# Side-chain replacements in a minibinder against an LEA type 2 family protein

The starting design was a 92-residue, four-helix minibinder, modelled against an LEA type 2 family protein from Halobacteriaceae, or possibly one domain of it.

Target sequence: MEWRRRRTVRACGLGALAALTGTAGCLDSPGSPLRVERVWLPKGGDATGQLSVQARIANPSASRASTDVYLYADVGDDTLVRREHVRVPADSTTVVAASFDVAYEEAITEDVGARADIHTG

Starting binder: SLYKRRVLHKVARRTRQVVEEEVRKAGGDKSPMVLKALKLMAKQAFKKYLKQYPLSSEDRREFRKELNKNLAEVESVDELQETLKELEELFQ

Computed backbone of the complex, before any changes:
């Protein structure tokens, strides 16, 4: 079965990966001092046995801050994502967690990985 | 083939609904990072809903591959939502 959109979009196929290394200082992350310190996959997943990703979010600033954190689980060739809102007190850290709709025991039969990104709107 | 078309319509509708809700939750964030995350959410929803219908492994793989091709061309959150609406209409 062939899928065709009513409109063909053929501009912008340019894969702009060139020179995206070393993005530090060039990215403008307005409104958030928060940083991802660590990301991990809890053994056994969450309380119901689903695959879970946790991240420690640090606030090195003197003011309480909040952001959305995007938590990723790579399971074989698939990438799963959840968005979680976090509030972190001044000069402290908070752990944020997401669960994914896949059993932990099933997921670990594959290559698994975890990542987290912070972005504000 | 009528069965496959009906399945794809239902799955595309559910996928669109998931993405529309996620766009609303993102509060107007249209950055490249959020677009990438929304595309992944669309792929996740499509796979999840497609599993609810009896289909061969080859058909499931083909349908997911076609979705990936359509999403790869999308360059904005607005275009993502339009594309999912168009796919839903295509299978109606």
């Amino acid at each position: 079965m062939e899928w065709r959109r009513r409109r063909t979009v053929r501009a912008c196929g340019l894969g702009a990966l060139a020179a995206l290394t070393g993005t530090a200082g060039c990215l403008d992350s307005p409104g958030s001092p928060l940083r991802v310190e660590r990301v991990w996959l809890p053994k056994g997943g969450d309380a119901t046995g689903q695959l879970s990703v946790q991240a420690r979010i640090a606030n090195p600033s003197a003011s309480r801050a909040s952001t959305d954190v995007y938590l990723y689980a790579d399971v074989g060739d698939d990438t799963l994502v959840r968005r979680e809102h976090v509030r972190v007190p001044a000069d402290s850290t908070t752990v944020v967690a997401a669960s994914f709709d896949v059993a932990y025991e099933e997921a670990i039969t594959e290559d698994v990985g975890a990542r987290a990104d912070i972005h504000t709107g | 083939s009528l069965y496959k078309r009906r399945v794809l319509h239902k799955v595309a509708r559910r996928t669109r609904q998931v993405v529309e809700e996620e766009v609303r939750k993102a509060g107007g964030d249209k950055s490249p990072m959020v677009l990438k995350a929304l595309k992944l959410m669309a792929k996740q929803a499509f796979k999840k809903y497609l599993k609810q219908y009896p289909l061969s492994s080859e058909d499931r793989r083909e349908f997911r591959k076609e979705l990936n091709k359509n999403l790869a061309e999308v360059e904005s959150v607005d275009e993502l939502q339009e594309t999912l609406k168009e796919l839903e209409e295509l299978f109606q």

The binder's second helix lay across the target's strands, with M33, V34 and A37 against target Y70, L40 against Y72 and T79, and M41 and Q44 along L80 and V81. Binder K47 and R64 formed salt bridges with target D78. At a second patch, residues from all four helices, including L8, F46, F63, L67 and F91, surrounded W3 in the target's N-terminal loop.

All structures and outcomes here came from computation, not measurement. Each trial made one replacement in the baseline, the best design up to that point.

## Trial 1: A37->G

With A37->G, the binder was predicted to bind far more weakly than the baseline. The alanine in helix 2 had rested on target Y70, and the variant yielded no reliable pose. Glycine removes the methyl group and tends to destabilize helices, and either effect may have mattered.

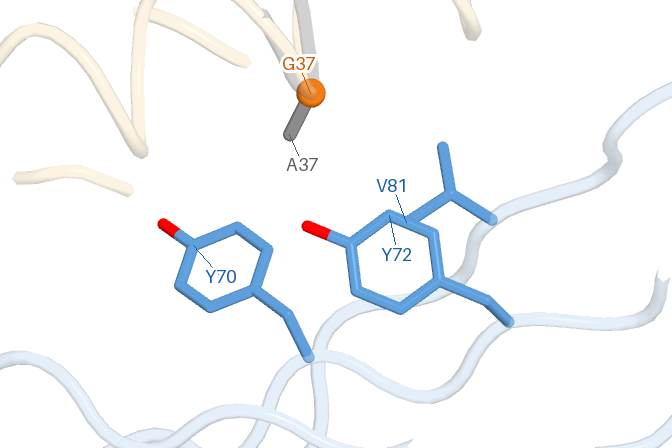
A37->G laid onto the earlier pose near target Y70, Y72 and V81, with the old side chain gray, the new one orange and target residues blue. These views use one predicted model apiece and draw its polar contacts as dashes; the text goes by what most predictions agree on, which may be fewer bonds.

## Trial 2: M33->I

For M33->I, the computed result was parity with the baseline. Methionine in helix 2 had touched target Y70, D117, I118 and H119, whereas the shorter isoleucine reached only D117. Binder Q44 also lost its hydrogen bond. Binder K36 gained contact with target Y72 and a salt bridge to D117, perhaps compensating, although it approached the like-charged R115. M33 stayed.

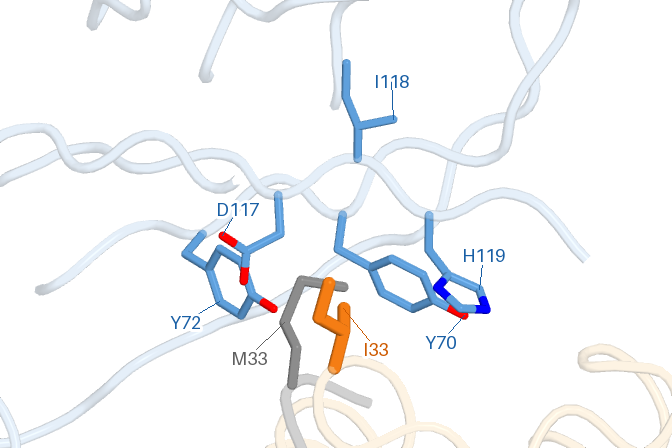
M33->I with target Y70, Y72, D117, I118 and H119.

## Trial 3: Q44->L

After Q44->L, the complex was expected to form far less readily. Glutamine in helix 2 had leaned on target L80 and hydrogen-bonded to the backbone of V81. Leucine cannot make that bond, a possible liability, though no dependable pose emerged to show it.

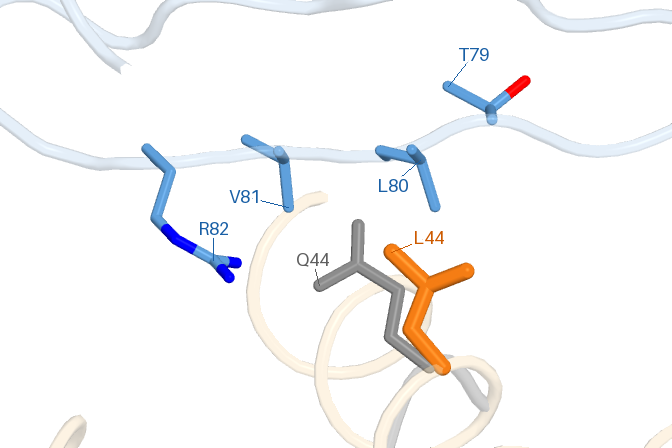
Q44->L laid onto the earlier pose, with target T79, L80, V81 and R82.

## Trial 4: Q44->R

Q44->R gave much weaker predicted binding, again without a trustworthy pose. Arginine is polar, but longer than glutamine and positively charged, plausibly a poor match for a site beside target R82.

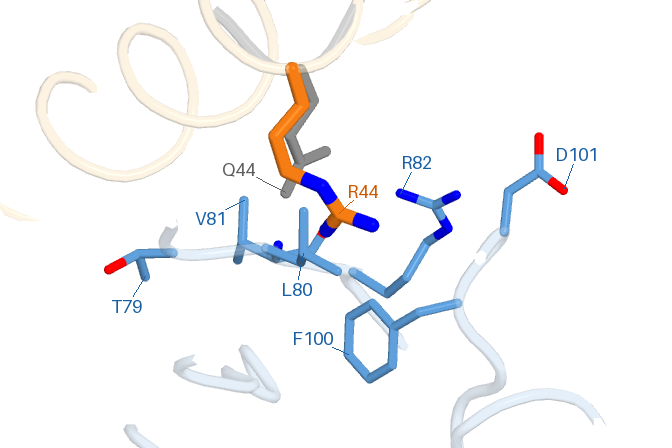
Q44->R laid onto the earlier pose, with target L80, V81, R82 and D101.

## Trial 5: Q44->I

The modelled result for Q44->I was a large loss, and the binder could not be placed with certainty. Like leucine, isoleucine has no polar tip, suggesting that a greasy surface for target L80 was not enough.

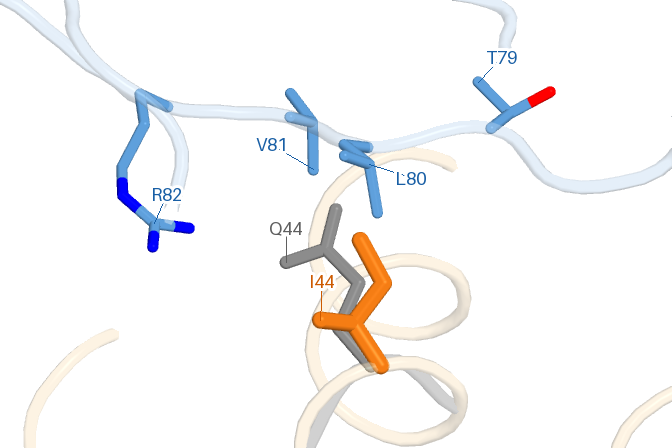
Q44->I laid onto the earlier pose, with target T79, L80, V81 and R82.

## Trial 6: Q44->E

With Q44->E, the complex was predicted to form more readily. Glutamate kept the contact with target L80 and exchanged the V81 hydrogen bond for a salt bridge to R82, while binder A37 and L40 settled against V81. These gains apparently outweighed a close approach to the negative target D101. This variant became the baseline.

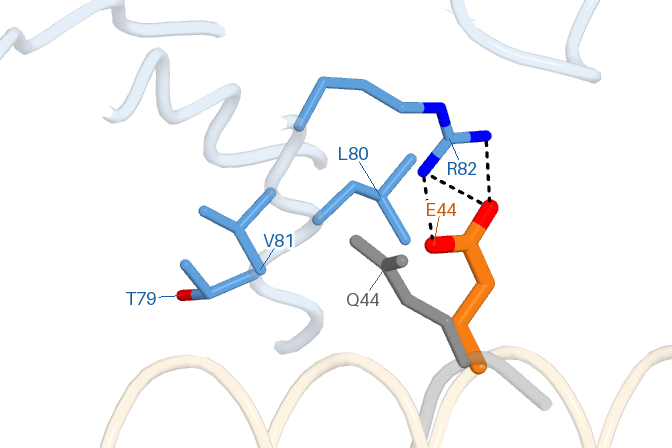
Q44->E with target T79, L80, V81 and R82.

## Trial 7: N70->L

The N70->L binder was computed to bind about as strongly as the baseline. Asparagine in helix 3 had lain against target R5, which leucine only grazed. The pose shifted and binder L8 left target M1, so neither lost contact seemed essential. N70 was retained.

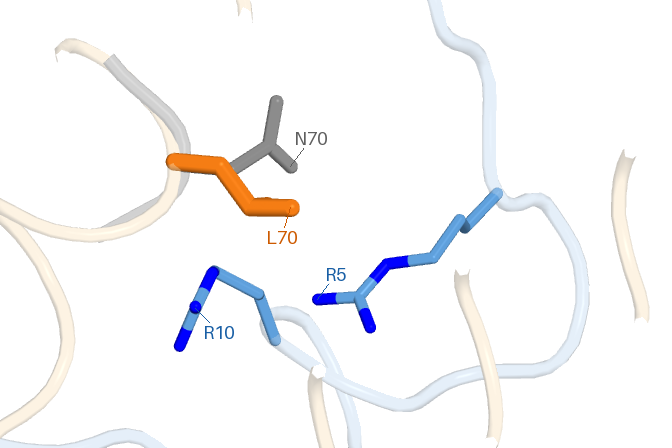
N70->L near target R5 and R10, with the old binder laid onto the new pose.

## Trial 8: E44->Y

For E44->Y, the prediction was a large loss. Tyrosine still touched target L80 and hydrogen-bonded to the backbone of D101, but the R82 salt bridge disappeared and binder L40 came off V81. The bulky ring may have disturbed the seating of helix 2.

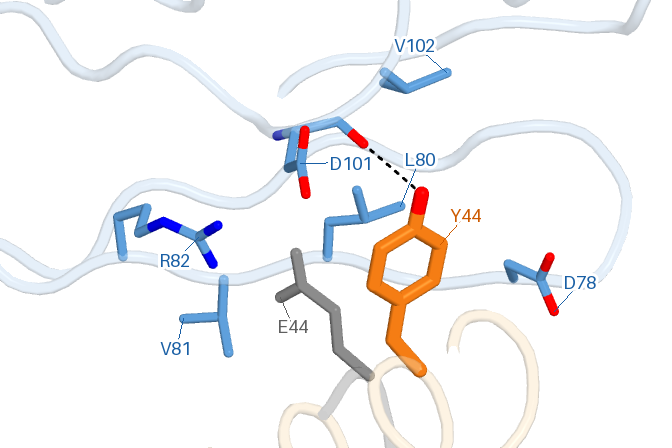
E44->Y with target L80, V81, R82 and D101.

## Trial 9: E75->V

After E75->V, the complex was expected to form about as readily. This loop glutamate had paired with target R10, whereas valine merely brushed A11 and G15. A new salt bridge between binder E86 and target R7 may have offset the loss. The baseline was unchanged.

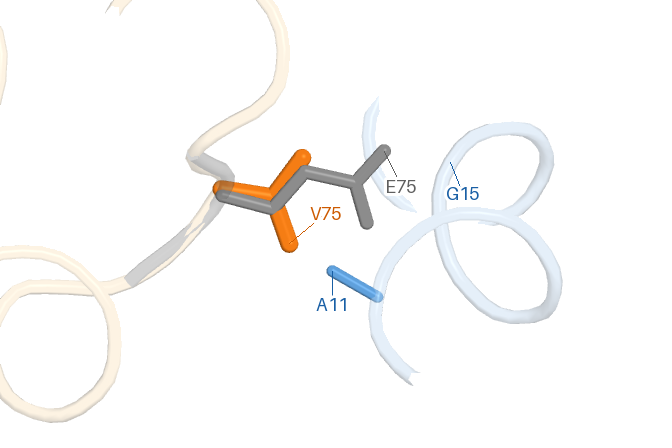
E75->V near target A11 and G15, with the old binder laid onto the new pose.

## Trial 10: E73->S

E73->S left predicted binding about level with the baseline. In the same loop, a salt bridge to target R5 gave way to a serine hydrogen bond with that arginine, so the charge appeared dispensable. The replacement was not kept.

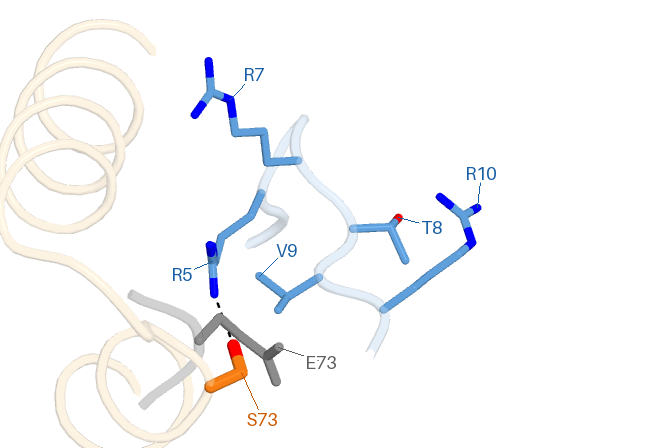
E73->S with target R5, R7, T8, V9 and R10.

## Trial 11: E73->A

The computed result for E73->A was also parity, and E73 remained. Alanine could form neither polar interaction and hardly reached target R5. Together with serine, it suggested that this pairing contributed little, as is common for exposed salt bridges.

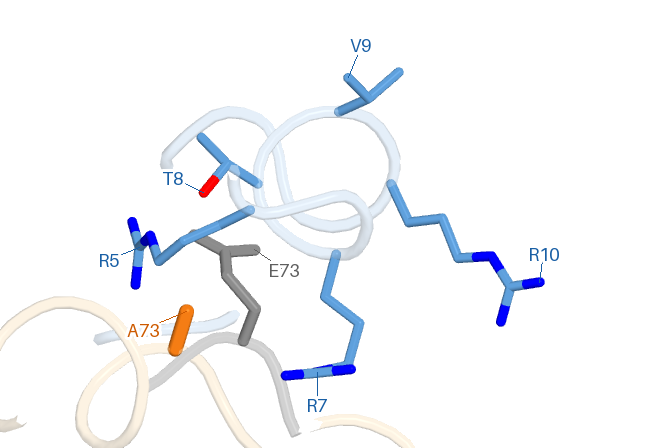
E73->A with target R5, R7, T8, V9 and R10.

## Trial 12: E44->S

With E44->S, the complex was predicted to form far less readily. Serine lost the salt bridge to target R82 and only skimmed L80. Polarity without sufficient reach did not seem to serve this position.

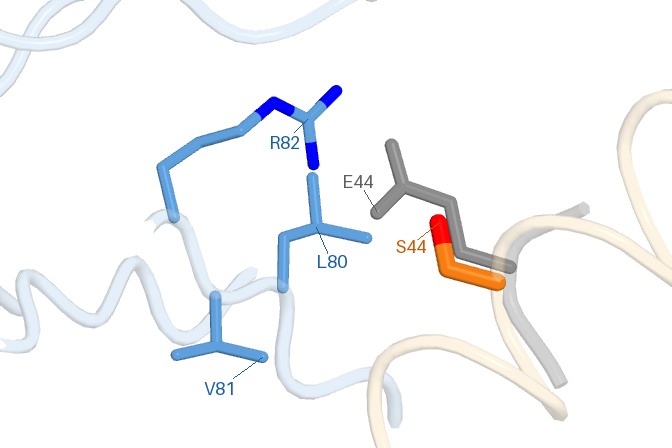
E44->S with target L80, V81 and R82.

## Trial 13: M41->Q

The M41->Q binder was modelled as binding more weakly than the baseline. Both side chains lay against target V81 from helix 2, so the contacts alone did not explain the drop. A polar amide was probably a poorer partner for valine than hydrophobic methionine.

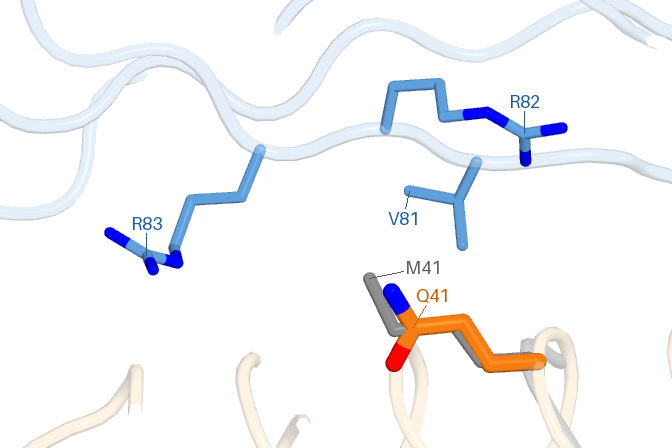
M41->Q with target V81, R82 and R83.

## Trial 14: V34->F

For V34->F, the predicted result was a gain. By this stage, the valine in helix 2 had only marginal contact with target Y70 and H119. Phenylalanine reached R83, and binder D29 gained a salt bridge to that same residue. Aromatic rings pair well with arginine, and this one may have steadied it for D29. F34 joined E44 in the baseline.

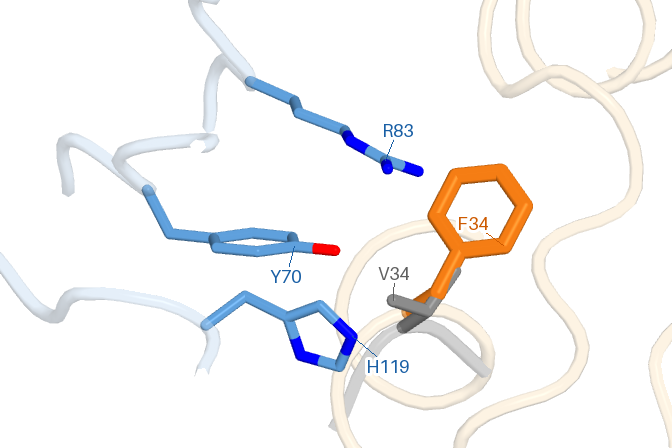
V34->F with target Y70, R83 and H119.

## Trial 15: K10->E

After K10->E, the complex was expected to form more readily. Neither side chain at this helix 1 position touched the target consistently, so contacts offered no explanation. Reduced positive charge might have suited the target's arginine-rich N-terminus, or stabilized the binder's own basic helix. E10 was carried forward.

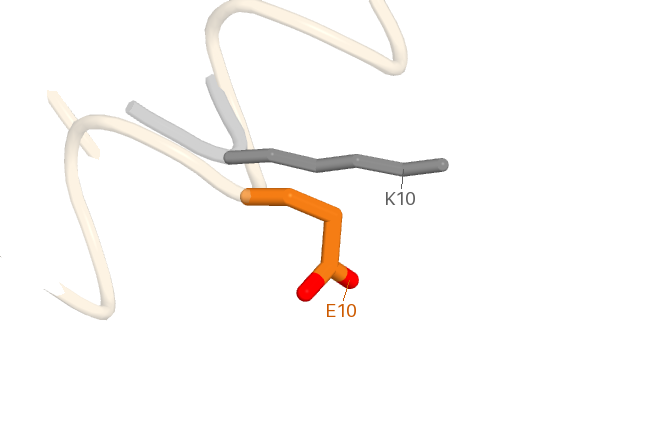
K10->E, with no target residue close enough to be drawn.

## Trial 16: K47->Y

K47->Y weakened predicted binding. Lysine in helix 2 had formed a salt bridge with target D78, while tyrosine found no lasting partner. Binder N70 and E73 picked up target R4 and R6, respectively, but apparently could not make up for that charge pair.

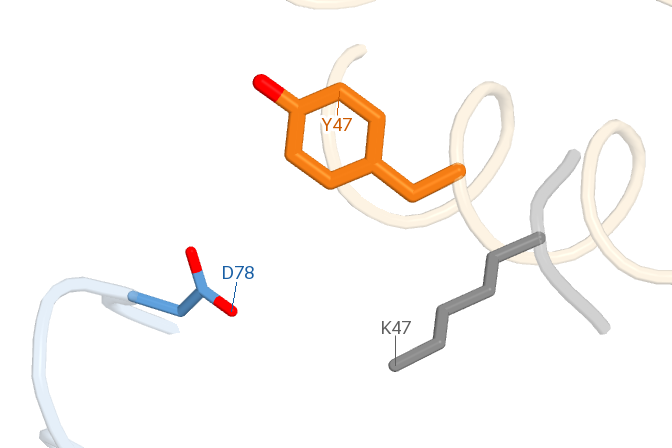
K47->Y with target D78.

## Trial 17: E79->N

The computed result for E79->N was a loss relative to the baseline. This helix 4 glutamate, originally paired with target R5, now only grazed R6, and asparagine made no persistent contact. So small a change in contacts explained little; longer-range attraction or asparagine's poorer helix propensity may have been involved.

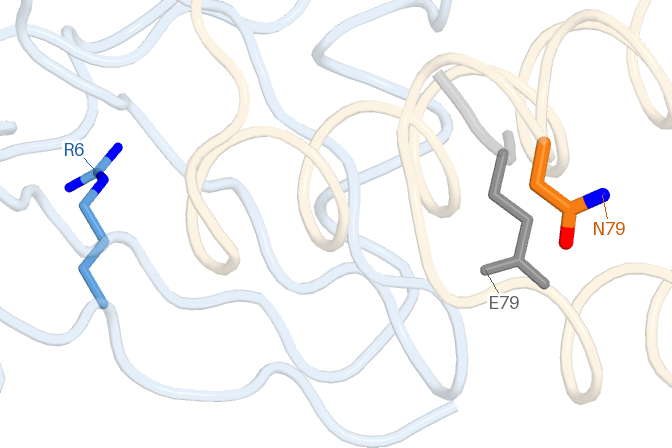
E79->N with target R6.

## Trial 18: E44->G

With E44->G, the complex was predicted to form less readily. Glycine gave up both the contact with target L80 and the salt bridge to R82, the likely cause. The drop was smaller than with serine, although the baseline had changed in between.

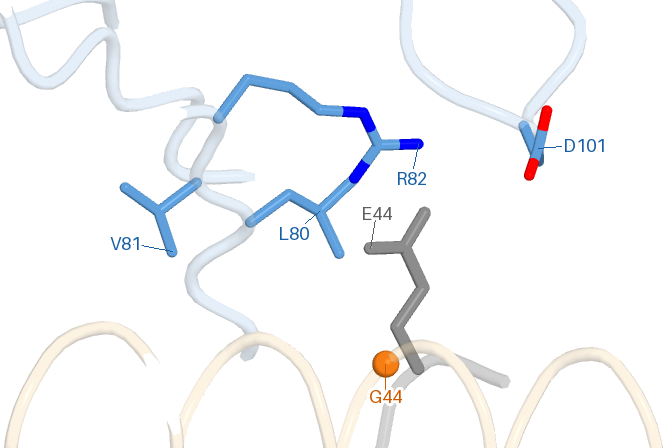
E44->G with target L80, V81, R82 and D101.

## The final design

The best design combined Q44->E, V34->F and K10->E. Its predicted binding was far better than that of the starting design, and its interface was modelled with confidence.

Final binder: SLYKRRVLHEVARRTRQVVEEEVRKAGGDKSPMFLKALKLMAKEAFKKYLKQYPLSSEDRREFRKELNKNLAEVESVDELQETLKELEELFQ

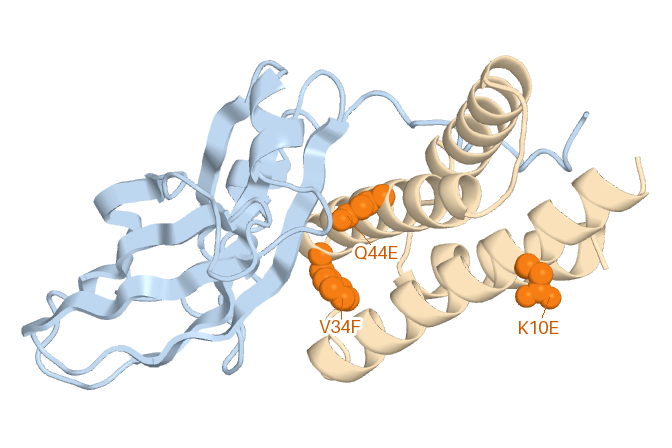
The final complex, with the target pale blue, the binder pale orange and the side chains that differ from the start as orange spheres.

## What the target wanted from a binder

The predictions favored a close fit of helix 2 against the target's strands. Position 44 did best with glutamate, which covered target L80 and paired with R82. Glutamine was second, and the hydrophobic, aromatic, positive and very small alternatives all fared worse. Elsewhere on that helix, the preferences were an aromatic ring at 34 against target R83, alanine over glycine at 37 against Y70, hydrophobic methionine over glutamine at 41 against V81, and positive lysine over tyrosine at 47 beside D78.

Binder L8, F46, F63, L67, L87, L90 and F91 formed a hydrophobic pocket for target W3 in both the starting and final models, though none was varied. Positions 33, 70, 73 and 75 tolerated the replacements tried, without benefit. Glutamate was favored at 10 and 79 despite little or no direct contact, so the predictions also argued against discarding those negative charges.